Designing a minibinder against a Bacillaceae DUF7226 domain

Arginine is the signature residue of this site on a DUF7226 domain-containing protein from Bacillaceae, recurring along its helices among tyrosines and small polar side chains. All structures and binding outcomes here are computed, not measured.

Target sequence: MLIDVLSIAYNTVSKEEDPNIPFPQADTFDNIIKLLNLLYKGDLNKYKITDHFKFTSRQTDYYTNSAIYLGFVEKRHIEKSVYFTLSEKGYQTFSLPEKEKHLAIIKSIFEHSVFKRAYIEWYEEKFITKDRVVEIMLEEDLRVASDSTLYRRARTIICWIEWINDIENKMINNSSL

Starting binder: SVLDKAIEMVKEGKSDEEIFAALEKMEEEGADPDDVQVVEFELDDAIEKGEDKAEQLEKLKNQ

Predicted structure:
Amino acid sequence: MLIDVLSIAYNTVSKEEDPNIPFPQADTFDNIIKLLNLLYKGDLNKYKITDHFKFTSRQTDYYTNSAIYLGFVEKRHIEKSVYFTLSEKGYQTFSLPEKEKHLAIIKSIFEHSVFKRAYIEWYEEKFITKDRVVEIMLEEDLRVASDSTLYRRARTIICWIEWINDIENKMINNSSL
Amino acid sequence: SVLDKAIEMVKEGKSDEEIFAALEKMEEEGADPDDVQVVEFELDDAIEKGEDKAEQLEKLKNQ
């Protein structure tokens, strides 16, 4: 049975947003995947992640925050150092075969109502604007400091939806993930 | 460079919305997406923290 992404969206129960976890700002979802694959091999501190990807310090913060937001990464304190580790969910997900892994990641995205709602509307209309994503964000009571910050987060939502669409197309065309 | 243009826009007093729109347009016109993202992320952080945008962007030149 071929699992389609829209079915996953309708069958995923959204969870309540944790106000202590920053809303994602990392637009390039493939970098989140690369980060999680790296952490699957072992825990790393911020400096090692930054050096590996040739990120700025800011990029490392935003990509690790996004992985934490999805529930795949945890910060751990070991002898005054902070390390990033895969959560149990992260390890379980990244031990899966490629197609199942990507579907589990997509499900984790849809546990966040703004992403799920934006995806469903985009799918039905084949299009969604930043303005419409912002309306969804406001209906979901996502609070941000300014209009520019609000639209920046709407761009992240759209970028992640585009990644989901790319993965779905690769599965339909039987292309390498 | 994307960074130099962003610094110029900040110093000219363009709004945050205008600057982010210009950055998106640069990427659409062929600018390296990583160069754009680096600038966007530094601007986002400066705005969130209330820091001087030009000063924070200038620090990127020293990396």

The 63-residue binder meets the site with its second and third helices. Each step alters the best design so far and is compared with it.

1. Is p.Glu17Phe predicted to make a better binder? Yes, a much better one. Glu17, in the binder's second helix, only grazes target Ser148, whereas phenylalanine lies against target Asp147, Ser148 and Tyr151. The ring probably buries surface that the glutamate leaves exposed. Binder Asp34 also gains a hydrogen bond to target Gln59. The change is carried forward.

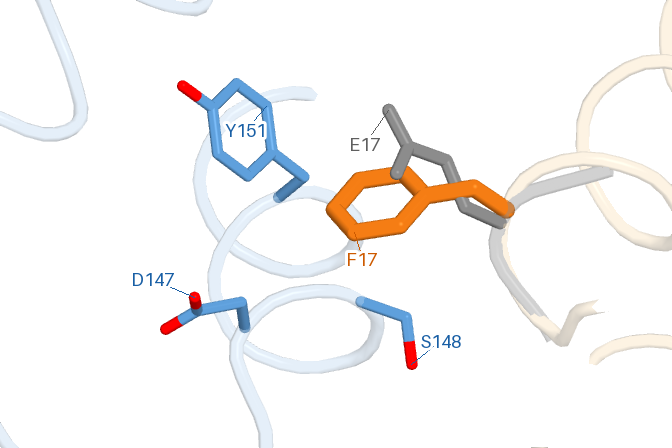
The p.Glu17Phe change beside target Asp147, Ser148 and Tyr151, with the old side chain gray, the new one orange and target residues blue. Only one of the repeated predictions is pictured each time, with dashes for its possible hydrogen bonds; some don't hold up in repeat predictions, and the text doesn't count them.

2. How does p.Phe41Leu fare in the model? It fares far worse. Phe41, in the binder's third helix, rests against target Gln25, Gln59 and Tyr62; leucine keeps only Gln59 and Tyr62. Binder Glu24 also loses its salt bridge to target Arg155. A shorter, branched side chain seems to fill this space poorly, and Phe41 stays.

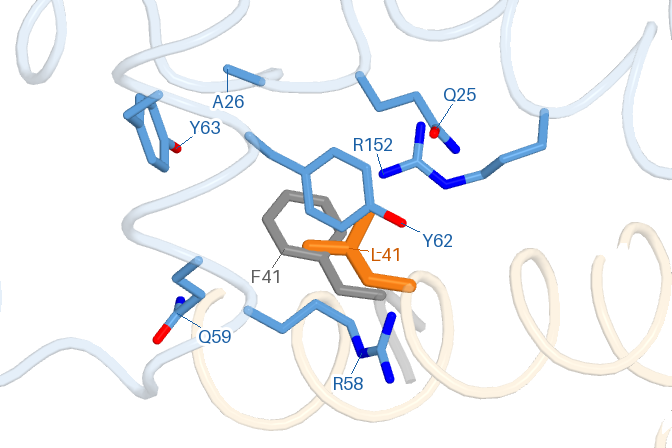
The p.Phe41Leu change with target Gln25, Gln59 and Tyr62.

3. Does p.Asp44Glu compromise predicted binding? Yes, severely. Binder Asp44, in the third helix, hydrogen-bonds to target Gln25, touches Thr149 and pairs with Arg153. With glutamate, the model finds no reliable placement for the binder. The charge is unchanged, so the extra length is the likely problem. The change is dropped.

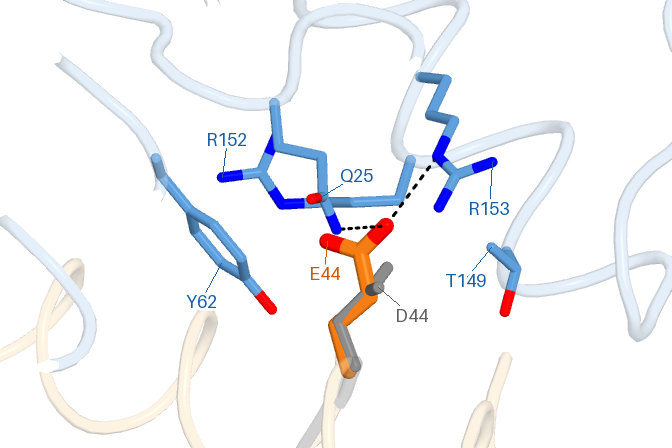
The p.Asp44Glu change with target Gln25, Thr149 and Arg153.

4. Is p.Glu40Leu/p.Asp44Glu a predicted improvement or a regression? A large regression. Binder Glu40, a helical turn before position 44, forms salt bridges with target Arg152 and Arg155; leucine merely touches Arg152. Glu44 now reaches target Gln25, Arg152 and Arg153 but leaves Thr149. Lost charge pairing may contribute, although Glu44 already does badly alone. Neither change is kept.

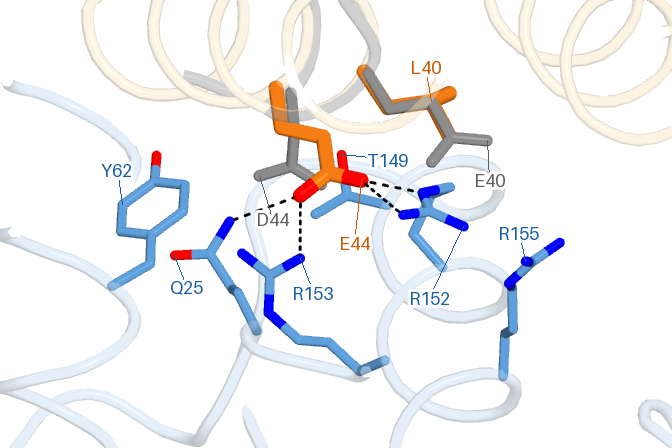
The p.Glu40Leu/p.Asp44Glu changes with target Gln25, Arg152, Arg153 and Arg155.

5. Does p.Phe20Tyr make a better binder in the model? No, a worse one. Either ring at this second-helix position lies against target Ser148 and Arg152. However, binder Asp44 trades target Arg153 for Arg152 and leaves Thr149, suggesting that the added hydroxyl unsettles the nearby polar network. Phe20 stays.

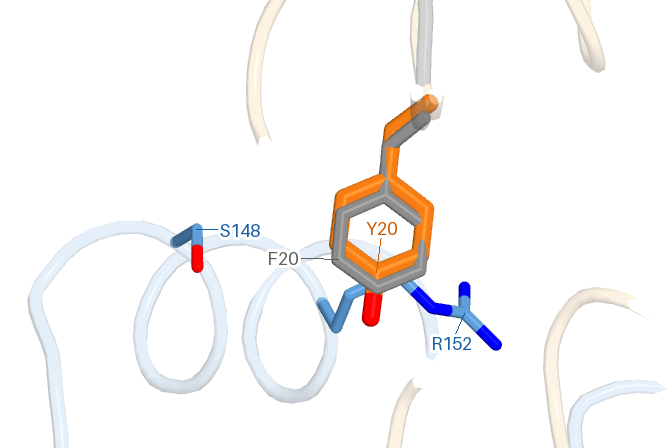
The p.Phe20Tyr change with target Ser148 and Arg152.

6. How is p.Asp44Asn/p.Asp45Gln expected to fare? Far worse. These neighboring binder aspartates pair with target Arg153 and Arg58, respectively, and the variant has no dependable modelled position on the target. Neutral amides cannot form salt bridges, a plausible cause, though the blame cannot be divided between the changes. The aspartates remain.

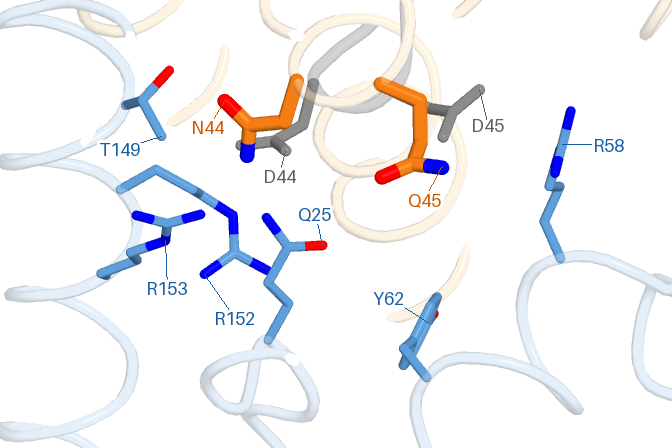
The p.Asp44Asn/p.Asp45Gln changes with target Arg58 and Arg153.

7. Is predicted binding compromised by p.Asp44Glu/p.Glu48Arg? Yes, badly. Binder Glu48, in the third helix, hydrogen-bonds to target Thr149 and the backbone of Ala145, while Asp44 pairs with Arg153. The variant cannot be placed with confidence. An added arginine might be repelled here, but Glu44 alone has the same effect, so the cost of Arg48 is unknown. The pair is discarded.

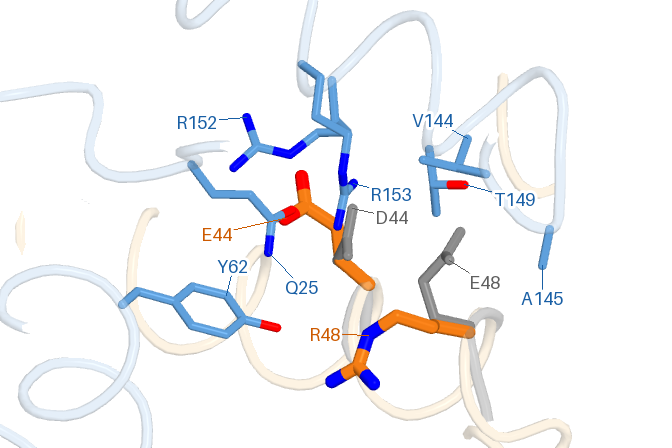
The p.Asp44Glu/p.Glu48Arg variant laid onto the earlier design's pose, with target Ala145, Thr149 and Arg153.

8. Does the model treat p.Glu42Pro as an improvement or a regression? A large regression. Binder Glu42 forms a salt bridge with target Arg58; proline touches that arginine without pairing with it. Proline also lacks a backbone amide hydrogen and may distort the third helix, consistent with binder Glu40 no longer lying against target Arg152. Glu42 stays.

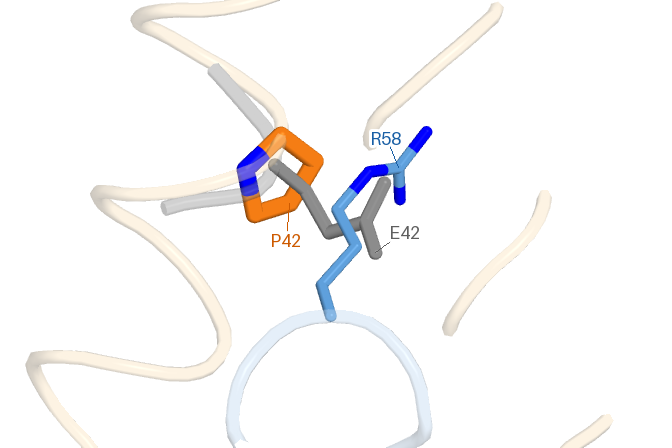
The p.Glu42Pro change with target Arg58.

9. Is p.Asp16Asn expected to make a better binder? No, a worse one. Aspartate and asparagine alike only brush target Ser148 from the binder's second helix, so the contacts do not explain the decline. Asp16 is retained.

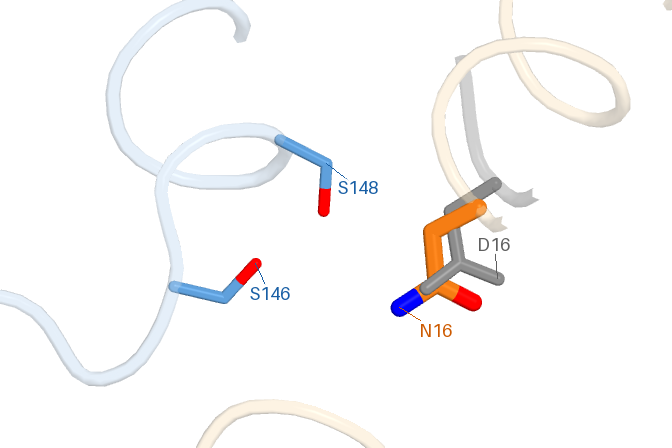
The p.Asp16Asn change with target Ser146 and Ser148.

10. How does the computed binding of p.Phe41Ser compare? It is far worse. The binder's ring against target Gln25, Gln59 and Tyr62 gives way to a tiny polar group, and no convincing complex emerges. Serine presumably leaves a hollow in the middle of the interface. The change is rejected.

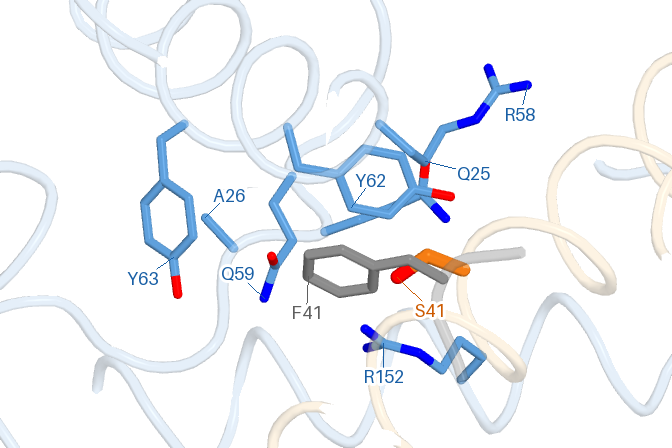
The p.Phe41Ser change with target Gln25, Gln59 and Tyr62.

11. Does p.Glu48Asn/p.Lys49Glu compromise binding in the model? Yes, greatly. Binder Asn48 still touches target Ala145 and hydrogen-bonds to Thr149, but loses the bond to Ala145's backbone. Replacing binder Lys49 removes a positive charge near target Arg58, yet Glu49 finds no lasting partner. These contacts scarcely account for so large a drop, and neither change is tested alone. Both are dropped.

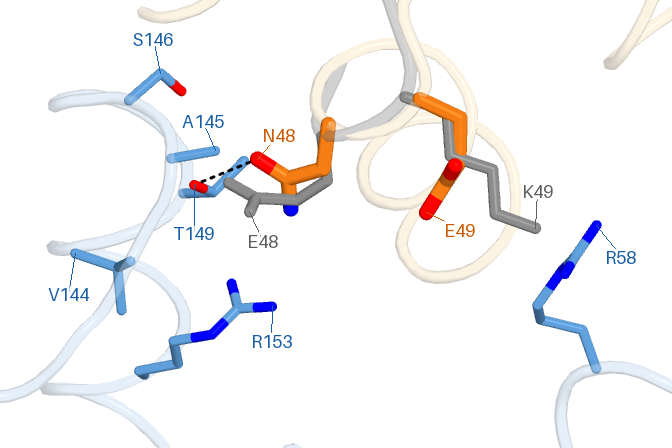
The p.Glu48Asn/p.Lys49Glu changes with target Arg58, Ala145 and Thr149.

12. Is p.Asp34Asn an improvement or a regression in predicted binding? An improvement. Early in the binder's third helix, asparagine preserves the hydrogen bond to target Gln59, a neutral partner that needs no countercharge. Elsewhere, binder Asp16 gains a hydrogen bond to target Ser148, while binder Glu48 loses its bond to the target backbone. The benefit may come from a small shift in how the binder sits. Asn34 joins Phe17 in the best design so far.

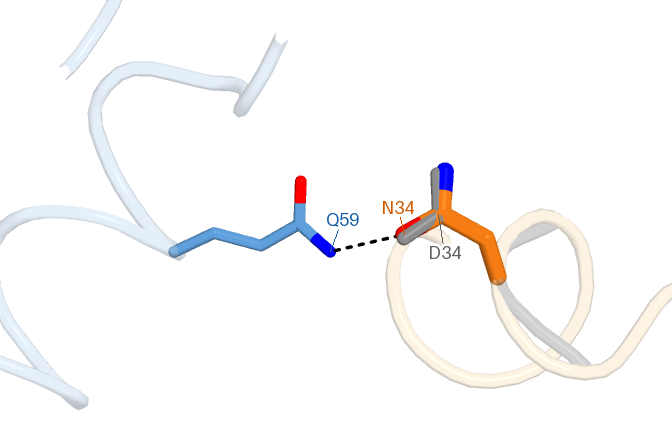
The p.Asp34Asn change with target Gln59.

13. Does p.Phe41Ile make a better predicted binder? No, a worse one. Isoleucine keeps the ring's contacts with target Gln59 and Tyr62 but exchanges Gln25 for Arg58, and binder Asp16 lets go of target Ser148. Like leucine, it is hydrophobic but perhaps too short and branched for this space. Phe41 stays.

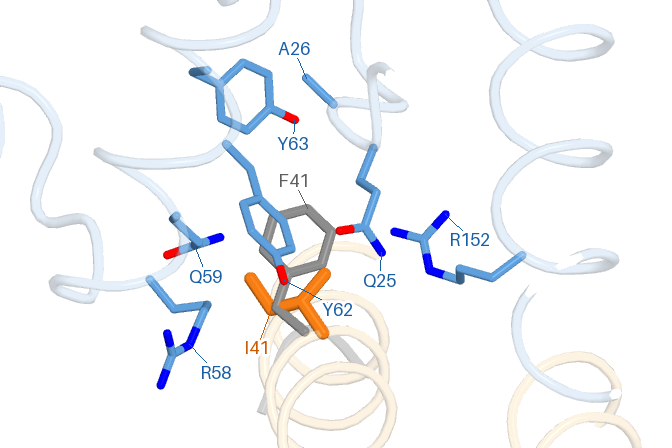
The p.Phe41Ile change with target Gln25, Arg58, Gln59 and Tyr62.

14. How does p.Glu24Tyr fare in the prediction? It fares worse. Glu24, in the binder's second helix, forms salt bridges with target Lys130 and Arg155. Tyrosine lies against Arg155 but offers no charge, and that contact apparently cannot replace the lost pairing. Glu24 is kept.

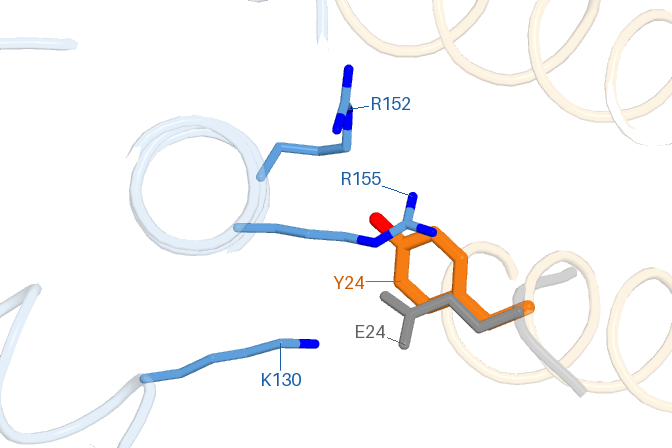
The p.Glu24Tyr change with target Lys130 and Arg155.

15. Is p.Phe41Asp expected to compromise binding? Yes, severely. The model cannot settle on a bound arrangement once aspartate replaces the binder's ring. Despite the site's positive charge, this spot among target Gln25, Gln59 and Tyr62 appears to need nonpolar bulk, and burying a carboxylate is costly. The change is discarded.

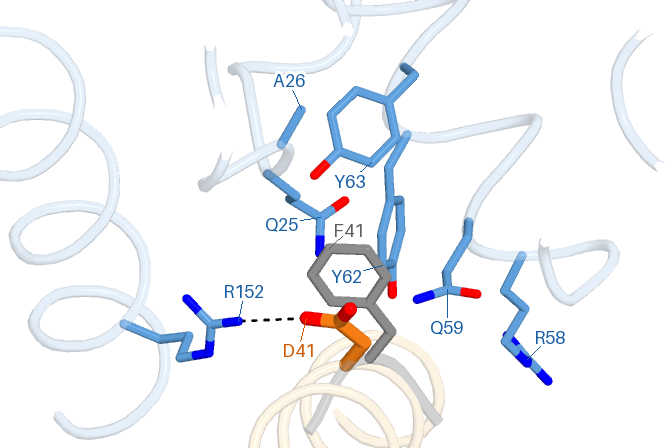
The p.Phe41Asp change with target Gln25, Gln59 and Tyr62.

16. Is p.Gln37Glu/p.Phe41Met a computed improvement or a regression? An improvement. In the binder's third helix, Glu37 keeps glutamine's hydrogen bonds to target Gln59 and Tyr63. Met41 gives up target Gln25, retains Gln59 and Tyr62, and adds Ala26 and Tyr63; binder Asp44 gains a hydrogen bond to Tyr62. Methionine's long, flexible chain may fit where branched ones do not, but neither change can be credited alone. Both are carried forward.

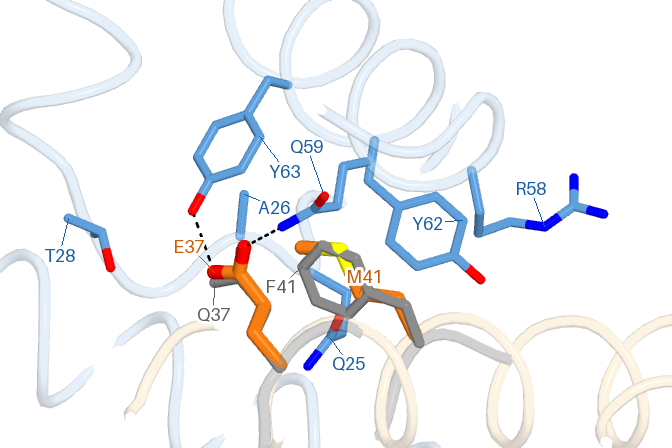
The p.Gln37Glu/p.Phe41Met changes with target Ala26, Gln59, Tyr62 and Tyr63.

The best design overall carries p.Glu17Phe/p.Asp34Asn/p.Gln37Glu/p.Phe41Met. It is predicted to bind far better than the start, with a confidently modelled interface.

Final binder: SVLDKAIEMVKEGKSDFEIFAALEKMEEEGADPNDVEVVEMELDDAIEKGEDKAEQLEKLKNQ

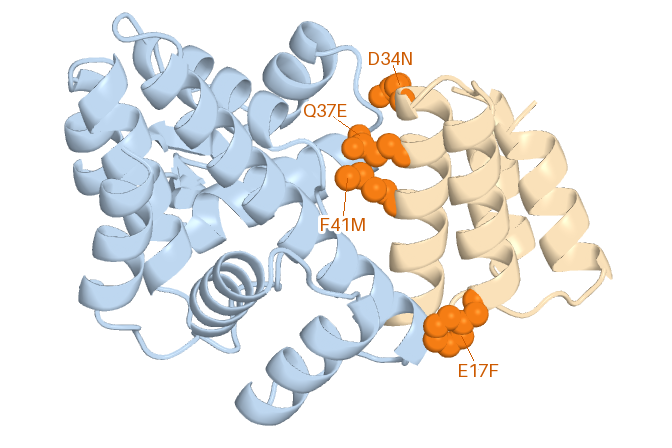
The final complex, with the target pale blue, the binder pale orange and side chains that differ from the start as orange spheres.

For this target, the predictions favor nonpolar anchors surrounded by well-placed acids. The binder's anchors are phenylalanine at 17 against target Tyr151, phenylalanine at 20 against Arg152, and methionine (tested only with Glu37) or phenylalanine at 41 against Gln59 and Tyr62. Among the acids, binder Glu24 and Glu40 face the target's Lys130, Arg152 and Arg155 cluster, Glu42 and Asp45 face Arg58, and the short Asp44 meets Arg153. Binder Asn34, Glu37 and Glu48 supply hydrogen bonds, although the evidence for positions 37, 40, 45 and 48 comes only from combined changes.

The predictions disfavor small, charged or branched replacements at binder position 41, a longer acid at 44, tyrosine at 20 or 24, asparagine at 16, and proline in place of the helical Glu42.